# A minibinder for a T5 Orf172 domain protein

A proline at the end of a serine- and threonine-rich loop marks this site, offering a binder both a nonpolar ring and a backbone oxygen. The target is the bacteriophage T5 Orf172 DNA-binding domain-containing protein from Candidatus Daviesbacteria. All structures and outcomes here are computational predictions, and no effect on binding has been measured by experiment.

Target sequence: MSEIIYVLTNEAMPGYLKIGKTNNNLEQRVRELSTSTSSPLPFTVFYACLVKDAQFVEHKLHDAFDDNRVNPKREFFRIAPERVVAALKLAELENITSKRDIVETKEDQDALDAARKIRSRFNFEMAKIPLGAEIYFTEMKTKKPEL

Starting minibinder, 80 residues: SLEKRILLALAMQYLFENGLMSEYTVDFFIAVMEGPDEEAEKKLDEFLDDMMKALEKGESFEDAVKEFAEKIDKYWKERN

A model of the two together, with the target as the first chain:
Amino acid sequence: MSEIIYVLTNEAMPGYLKIGKTNNNLEQRVRELSTSTSSPLPFTVFYACLVKDAQFVEHKLHDAFDDNRVNPKREFFRIAPERVVAALKLAELENITSKRDIVETKEDQDALDAARKIRSRFNFEMAKIPLGAEIYFTEMKTKKPEL
Amino acid sequence: SLEKRILLALAMQYLFENGLMSEYTVDFFIAVMEGPDEEAEKKLDEFLDDMMKALEKGESFEDAVKEFAEKIDKYWKERN
Repeated sequence: MSEIIYVLTNEAMPGYLKIGKTNNNLEQRVRELSTSTSSPLPFTVFYACLVKDAQFVEHKLHDAFDDNRVNPKREFFRIAPERVVAALKLAELENITSKRDIVETKEDQDALDAARKIRSRFNFEMAKIPLGAEIYFTEMKTKKPEL
Repeated sequence: SLEKRILLALAMQYLFENGLMSEYTVDFFIAVMEGPDEEAEKKLDEFLDDMMKALEKGESFEDAVKEFAEKIDKYWKERN
């Protein structure tokens, strides 16, 4: 039985991540999270790996990053994903991070692609986000967004 | 509603980068993402519609996004 720890991000919540575990197929778990939770954008697997004891490792990660935990009822953290991955590598047996997005529909893939293009283009200069929004919505009126 | 999803991504990036993500805004989105919460989902859709209309009327993106965040905060605070 697979013992998996995953780190998920979501483009609707930049700067936040979910740390969880599953003993199911990783792809199936991500699909369940993206479809059973009316998320406006699908989850992205930032990192996933096999570990010896997922319940123990998850607990220790939640403890280690408790100061970054948003809400004790939720498994979301405000922290750079790379810091969580660095800690997770201490327990990692095998990296199983998917190279491709785990999405149900082309529409979900298109939304992820669009969100990433906008972030990549305007991700560090706050003055450019309003301009990027105006350009994008003008192009939607002409049927062909060019971001 | 690709337009709404893109608008949401832009709005959330703006709020995050400017430190405008209140605890109520964060909790609201986590509740929506971890659902099911049909009322919160309908409110999100309503608030995104409001933001789209404000932009179409010529309101600046910055003002429209701040209003969006304020509506979320008010709703979530009253609900909880």

That proline is target P40. Binder helix 1 runs past it and touches the target's helical region, while helix 2 lies against target M13, R74 and F76. Edits always refer to the binder. Each mutant is made from the template, meaning the best design so far, and compared with it.

## Helix 1 and its surroundings

F16W enlarges a helix 1 ring that rests on target P14 and G15. The calculation disfavors it. Tryptophan adds contacts with target Y16 and R78 and a hydrogen bond to the P14 backbone, but binder Q13 loses its bond to target R119, so the bulk may unsettle its neighbors.

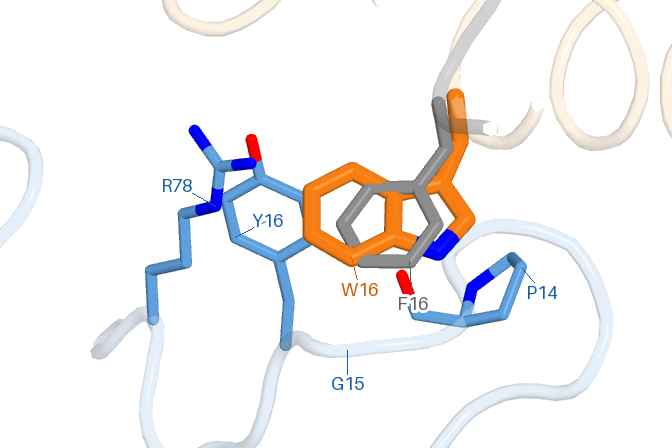
F16W beside target P14, G15, Y16 and R78, with the old side chain gray, the new one orange and target residues blue. The close-ups each come from a single predicted structure, whose polar contacts are dashed; only those that persist from model to model count as bonds in the text.

In R5A+D27K+E41R, the original R5 hydrogen-bonds to the target P40 backbone and pairs with D108, D27 grazes target N71, and E41 bonds to target S38. This mutant is strongly disfavored. Alanine hardly reaches the target, K27 finds no lasting partner, and R41 moves to target S36. Losing the R5 interactions is a plausible cause, though the edits are not separated.

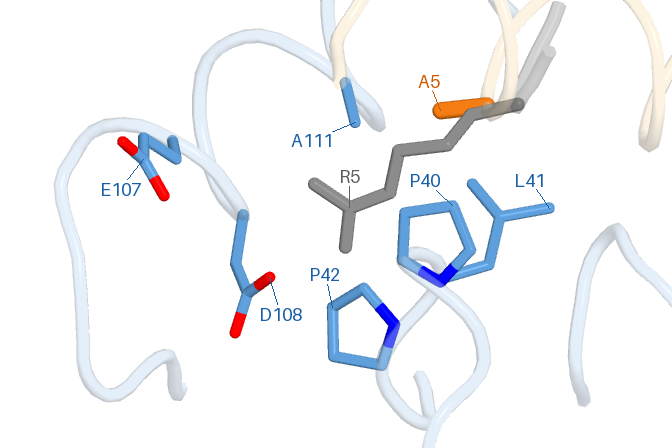
R5A with target P40, L41, D108 and A111.

E3M replaces a glutamate lying against target M140. The calculation favors it, and it becomes the template. Methionine keeps that contact and adds target F137, a nonpolar patch that probably suits it better than a carboxylate.

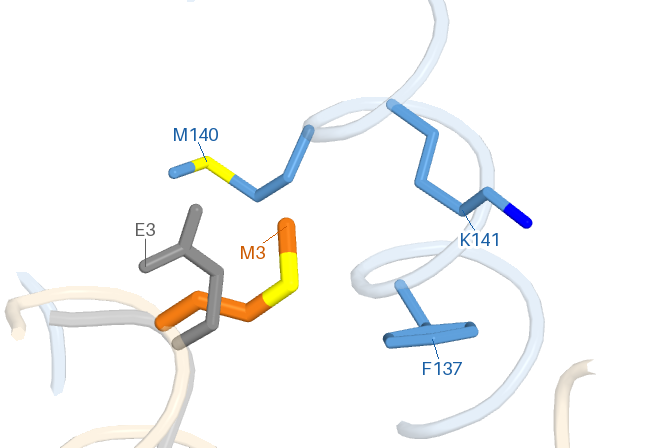
E3M with target F137, M140 and K141.

## Helix 4 and helix 2

F61R changes a helix 4 ring that sits on target P130, A133 and E134. It is disfavored. Arginine retains only P130, and binder M3, I6 and L10 each lose some packing, which suggests that the phenylalanine also helps seat helix 1.

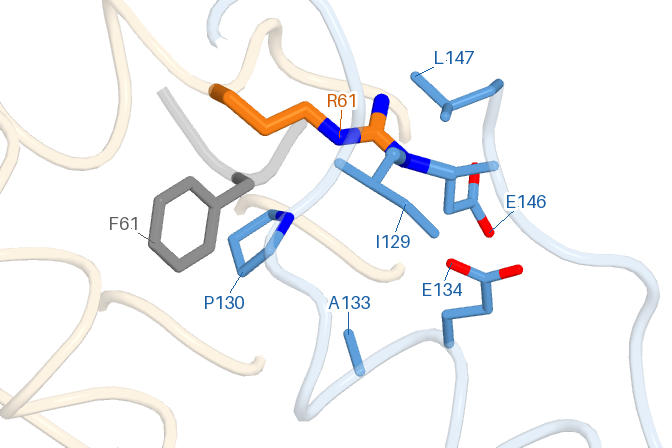
F61R with target I129, P130, A133 and E134.

I30V trims a helix 2 side chain touching target V70, R74 and F76. The calculation is indifferent, so I30 stays. Valine gives up V70 but still covers R74 and F76, which appears to be enough.

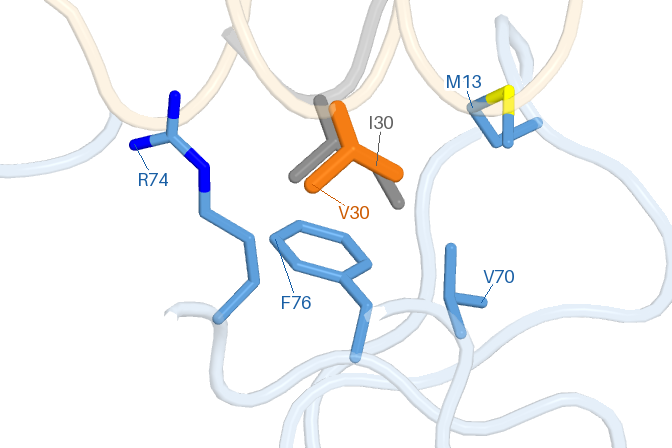
I30V with target M13, V70, R74 and F76.

L8I+E34L+F61H alters the leucine on target A12 and P40, the glutamate that forms salt bridges with target K18 and R74, and the helix 4 ring on target P130. The calculation strongly disfavors the combination. The binder shifts: I8 loses A12, L34 cannot pair with the positive charges, and H61 only brushes target E125 and A127. Damage at several separate patches probably adds up.

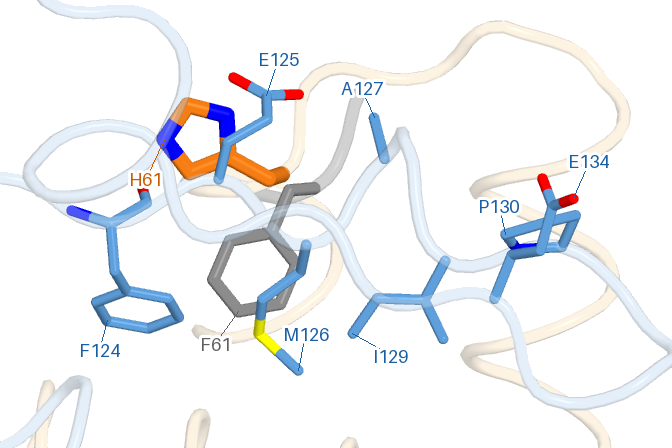
F61H with target E125, A127, P130 and E134.

## The rim of the interface

F16Y adds a hydroxyl to the ring lying on target P14, G15 and Y16. It is neither favored nor disfavored, and is not kept. The new tyrosine stays on P14 and G15, and apparently fits more easily than the larger tryptophan.

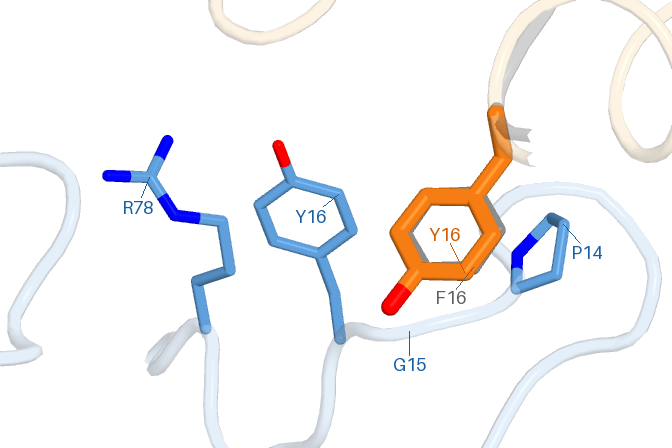
Binder edit F16Y with target P14, G15, Y16 and R78.

S60K lengthens a loop residue at the edge of target E134. The mutant comes out level with the template, which keeps serine. Lysine also just skims E134, and the opposite charges form no salt bridge.

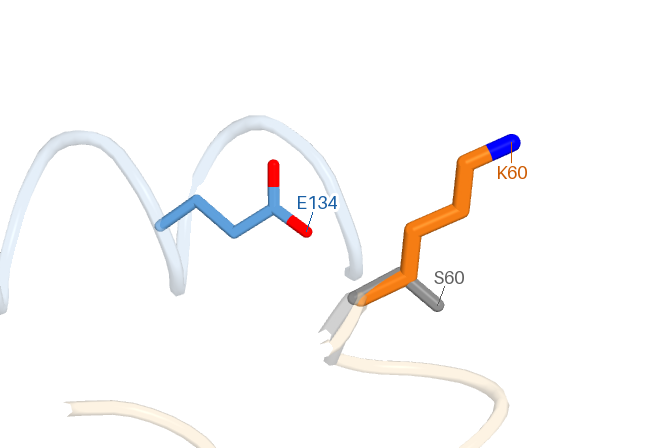
S60K with target E134.

E41K reverses the charge of the helix 3 residue hydrogen-bonded to target S38. The calculation shows no preference, and E41 remains. Lysine loses the bond and only grazes target T37, so that bond seems to contribute little.

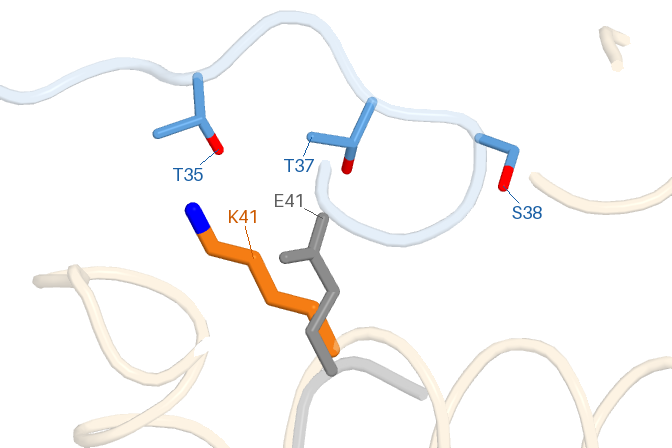
E41K with target T35, T37 and S38.

## The ends of helix 1 and the target's loops

M3K puts a charge on the side chain covering target F137 and M140. The result is a tie, and methionine stays. Lysine touches both residues, presumably through its hydrocarbon stem, so the position seems to need reach without a negative charge more than methionine itself.

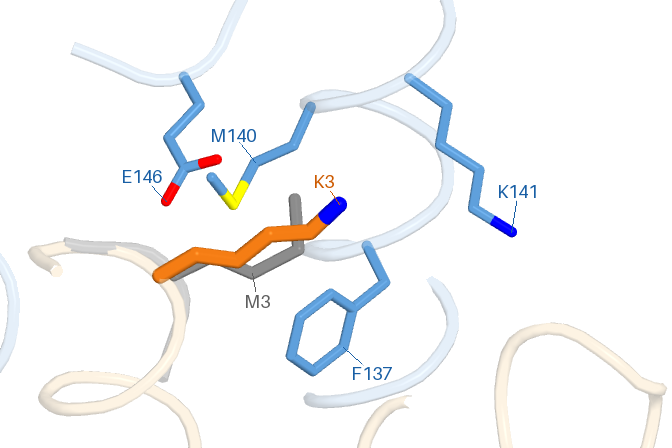
M3K with target F137, M140 and K141.

E17L replaces a glutamate near the end of helix 1 that contacts target I129 in the template. It is favored by the calculation and carried forward with E3M. Leucine settles between target P14 and M126, while binder A9 gains target P40 and L41. A nonpolar side chain is likely easier to bury between a proline and a methionine.

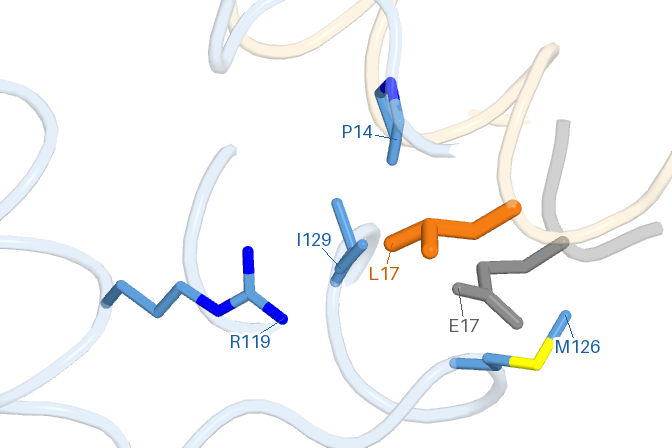
E17L with target P14, R119, M126 and I129.

Y14F+D27Y+E41Q edits the tyrosine on target I129 and P130, the aspartate now hydrogen-bonded to target N71, and the glutamate against target S38. The calculation disfavors this mutant. F14 keeps the same partners, Y27 bonds to the target V70 backbone instead, and Q41 bonds to S38. These contacts do not explain the decline.

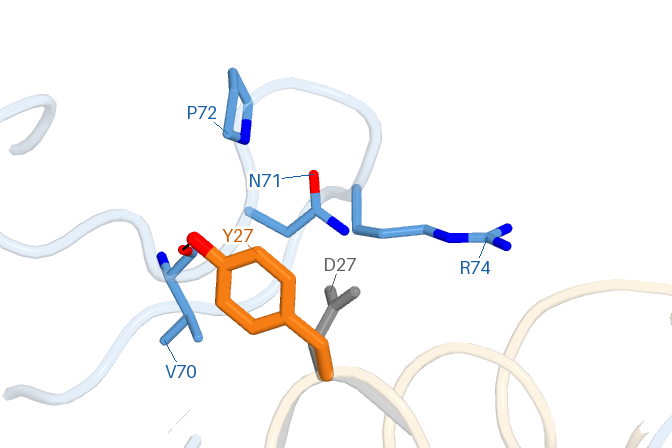
D27Y with target V70, N71, P72 and R74.

In L2H+V32S+W76Y, the leucine starts on target D110 and A111, the valine on target S38, and the tryptophan without a stable target partner. The outcome is essentially unchanged, as is the template. H2 leaves its patch, S32 makes a main-chain hydrogen bond with S38, and Y76 brushes target R74. Small gains and losses may cancel.

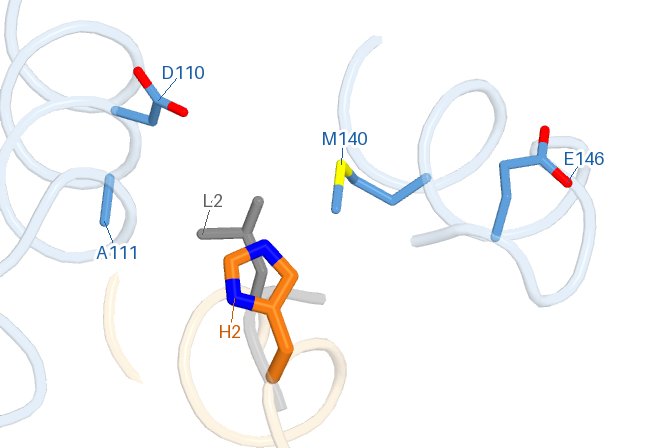
L2H with target D110, A111 and M140.

R5F+L10F+E34I replaces the arginine paired with target D108, the leucine against target I118 and A133, and the glutamate paired with target K18 and R74. It is heavily disfavored. The binder can no longer be placed reliably, so no new contacts can be read. Removing salt bridges on both helices is a likely cause, although crowding by F10 could contribute.

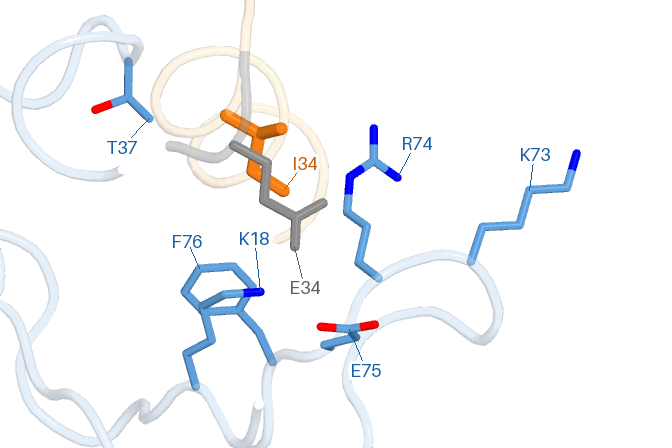
E34I with target K18, R74, E75 and F76.

## Packing around target P130, M13 and P40

E62F swaps a helix 4 glutamate lying on target P130 for an aromatic ring. The calculation treats the two alike, and E62 stays. Phenylalanine makes no persistent target contact, so its added nonpolar surface apparently goes unused.

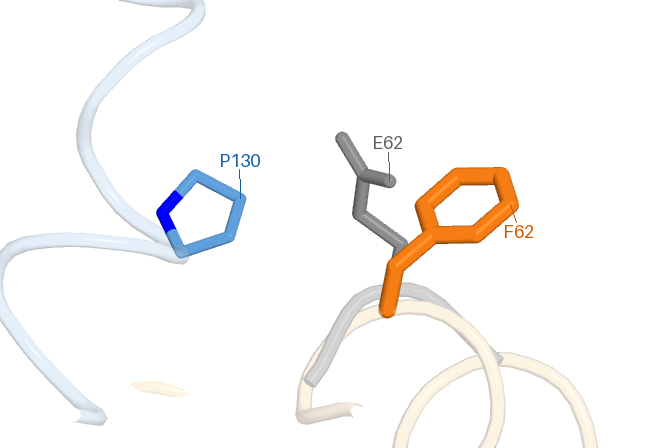
E62F with target P130.

M33S shortens a methionine nestled among target N10, M13, S39 and F43. The edit is neutral and is not carried forward. Serine makes only faint contact with the pocket, while binder D27 gains a salt bridge to target R74 that may offset the lost packing.

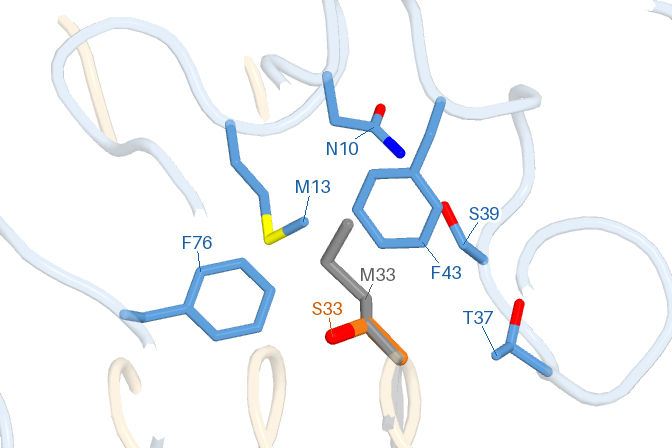
M33S with target N10, M13, S39, F43 and F76.

A9S adds a hydroxyl to the alanine facing target P40 and L41. Neither version is favored, so alanine remains. Serine touches the same pair, probably because it is nearly as small.

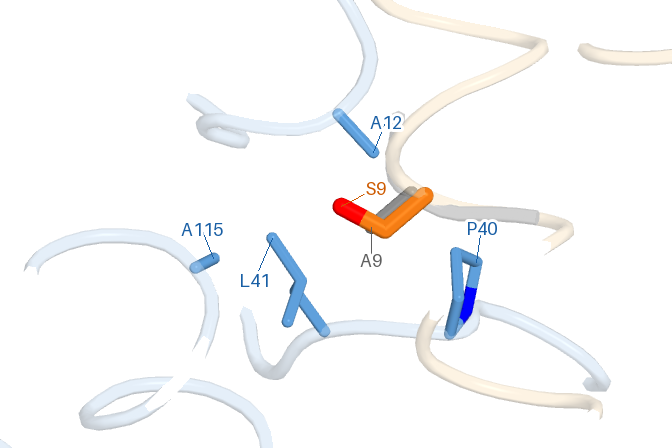
A9S with target A12, P40, L41 and A115.

## Contacts with target Y16, S38 and F137

M21A+V26T+V32I changes a loop methionine that grazes target Y16, a valine resting on that same tyrosine, and a valine on target S38. The calculation favors the set, and all three edits enter the template. A21 has no regular target contact, T26 and I32 keep their predecessors' partners, and helix 1 gains packing on target P40, A115 and R119. The binder may sit better overall, but no single edit can be credited.

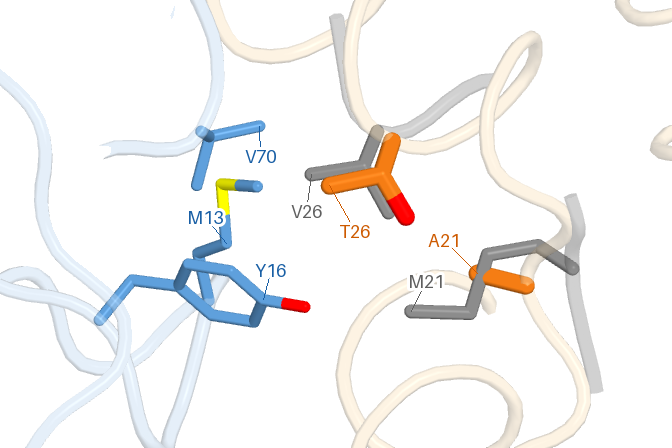
V26T and M21A with target M13, Y16 and V70.

L55V shortens a helix 3 leucine that touches target F137. The calculation finds little difference, and L55 is retained. Valine falls out of contact while binder I6 picks up F137, possibly compensating.

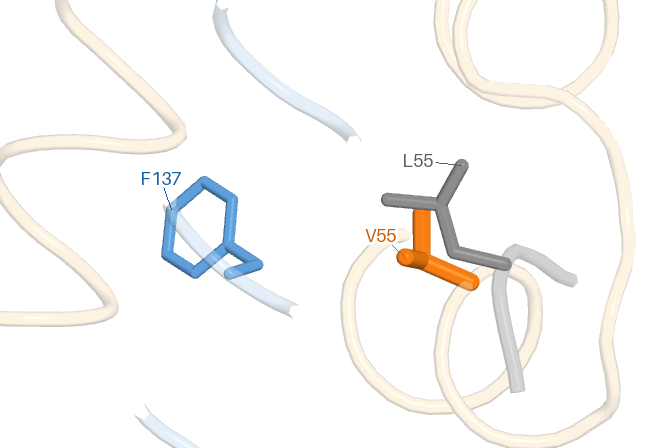
L55V with target F137.

## The whole interface

The best design is E3M+E17L+M21A+V26T+V32I. The calculation strongly favors it over the starting design and models its interface with confidence.

Final sequence: SLMKRILLALAMQYLFLNGLASEYTTDFFIAIMEGPDEEAEKKLDEFLDDMMKALEKGESFEDAVKEFAEKIDKYWKERN

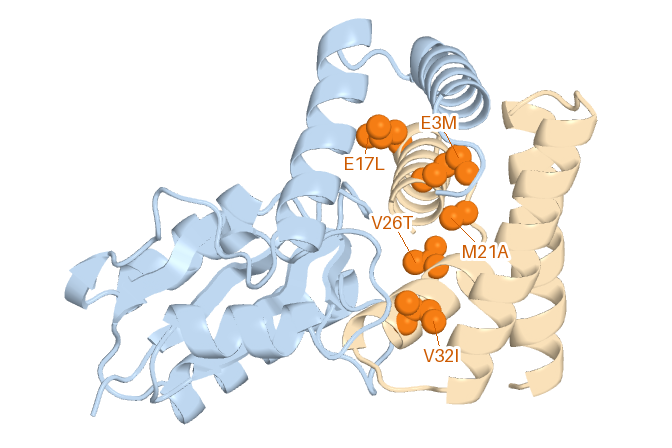
The final complex, with the target pale blue, the binder pale orange and side chains that differ from the start as orange spheres.

The predictions favor a binder with a nonpolar face held between complementary charges. Binder R5 meets target D108 and the P40 backbone, and binder E34 meets target K18 and R74. Every mutant lacking either is strongly disfavored, although each also carries other edits. Position 61 does best with phenylalanine against target P130 and A133. Leucine is preferred to glutamate at position 17, beside target P14 and M126, and position 3 suits a long, nonacidic side chain such as methionine or lysine over target F137 and M140. A21, T26 and I32 are favored as a group.

Binder positions 9, 30, 33, 55, 60 and 62 tolerate the substitutions tried, as does position 41 with lysine, without predicted gain. The predictions argue against removing the charged anchors, putting arginine at position 61, or enlarging position 16 to tryptophan, where extra contacts come with a less favored design.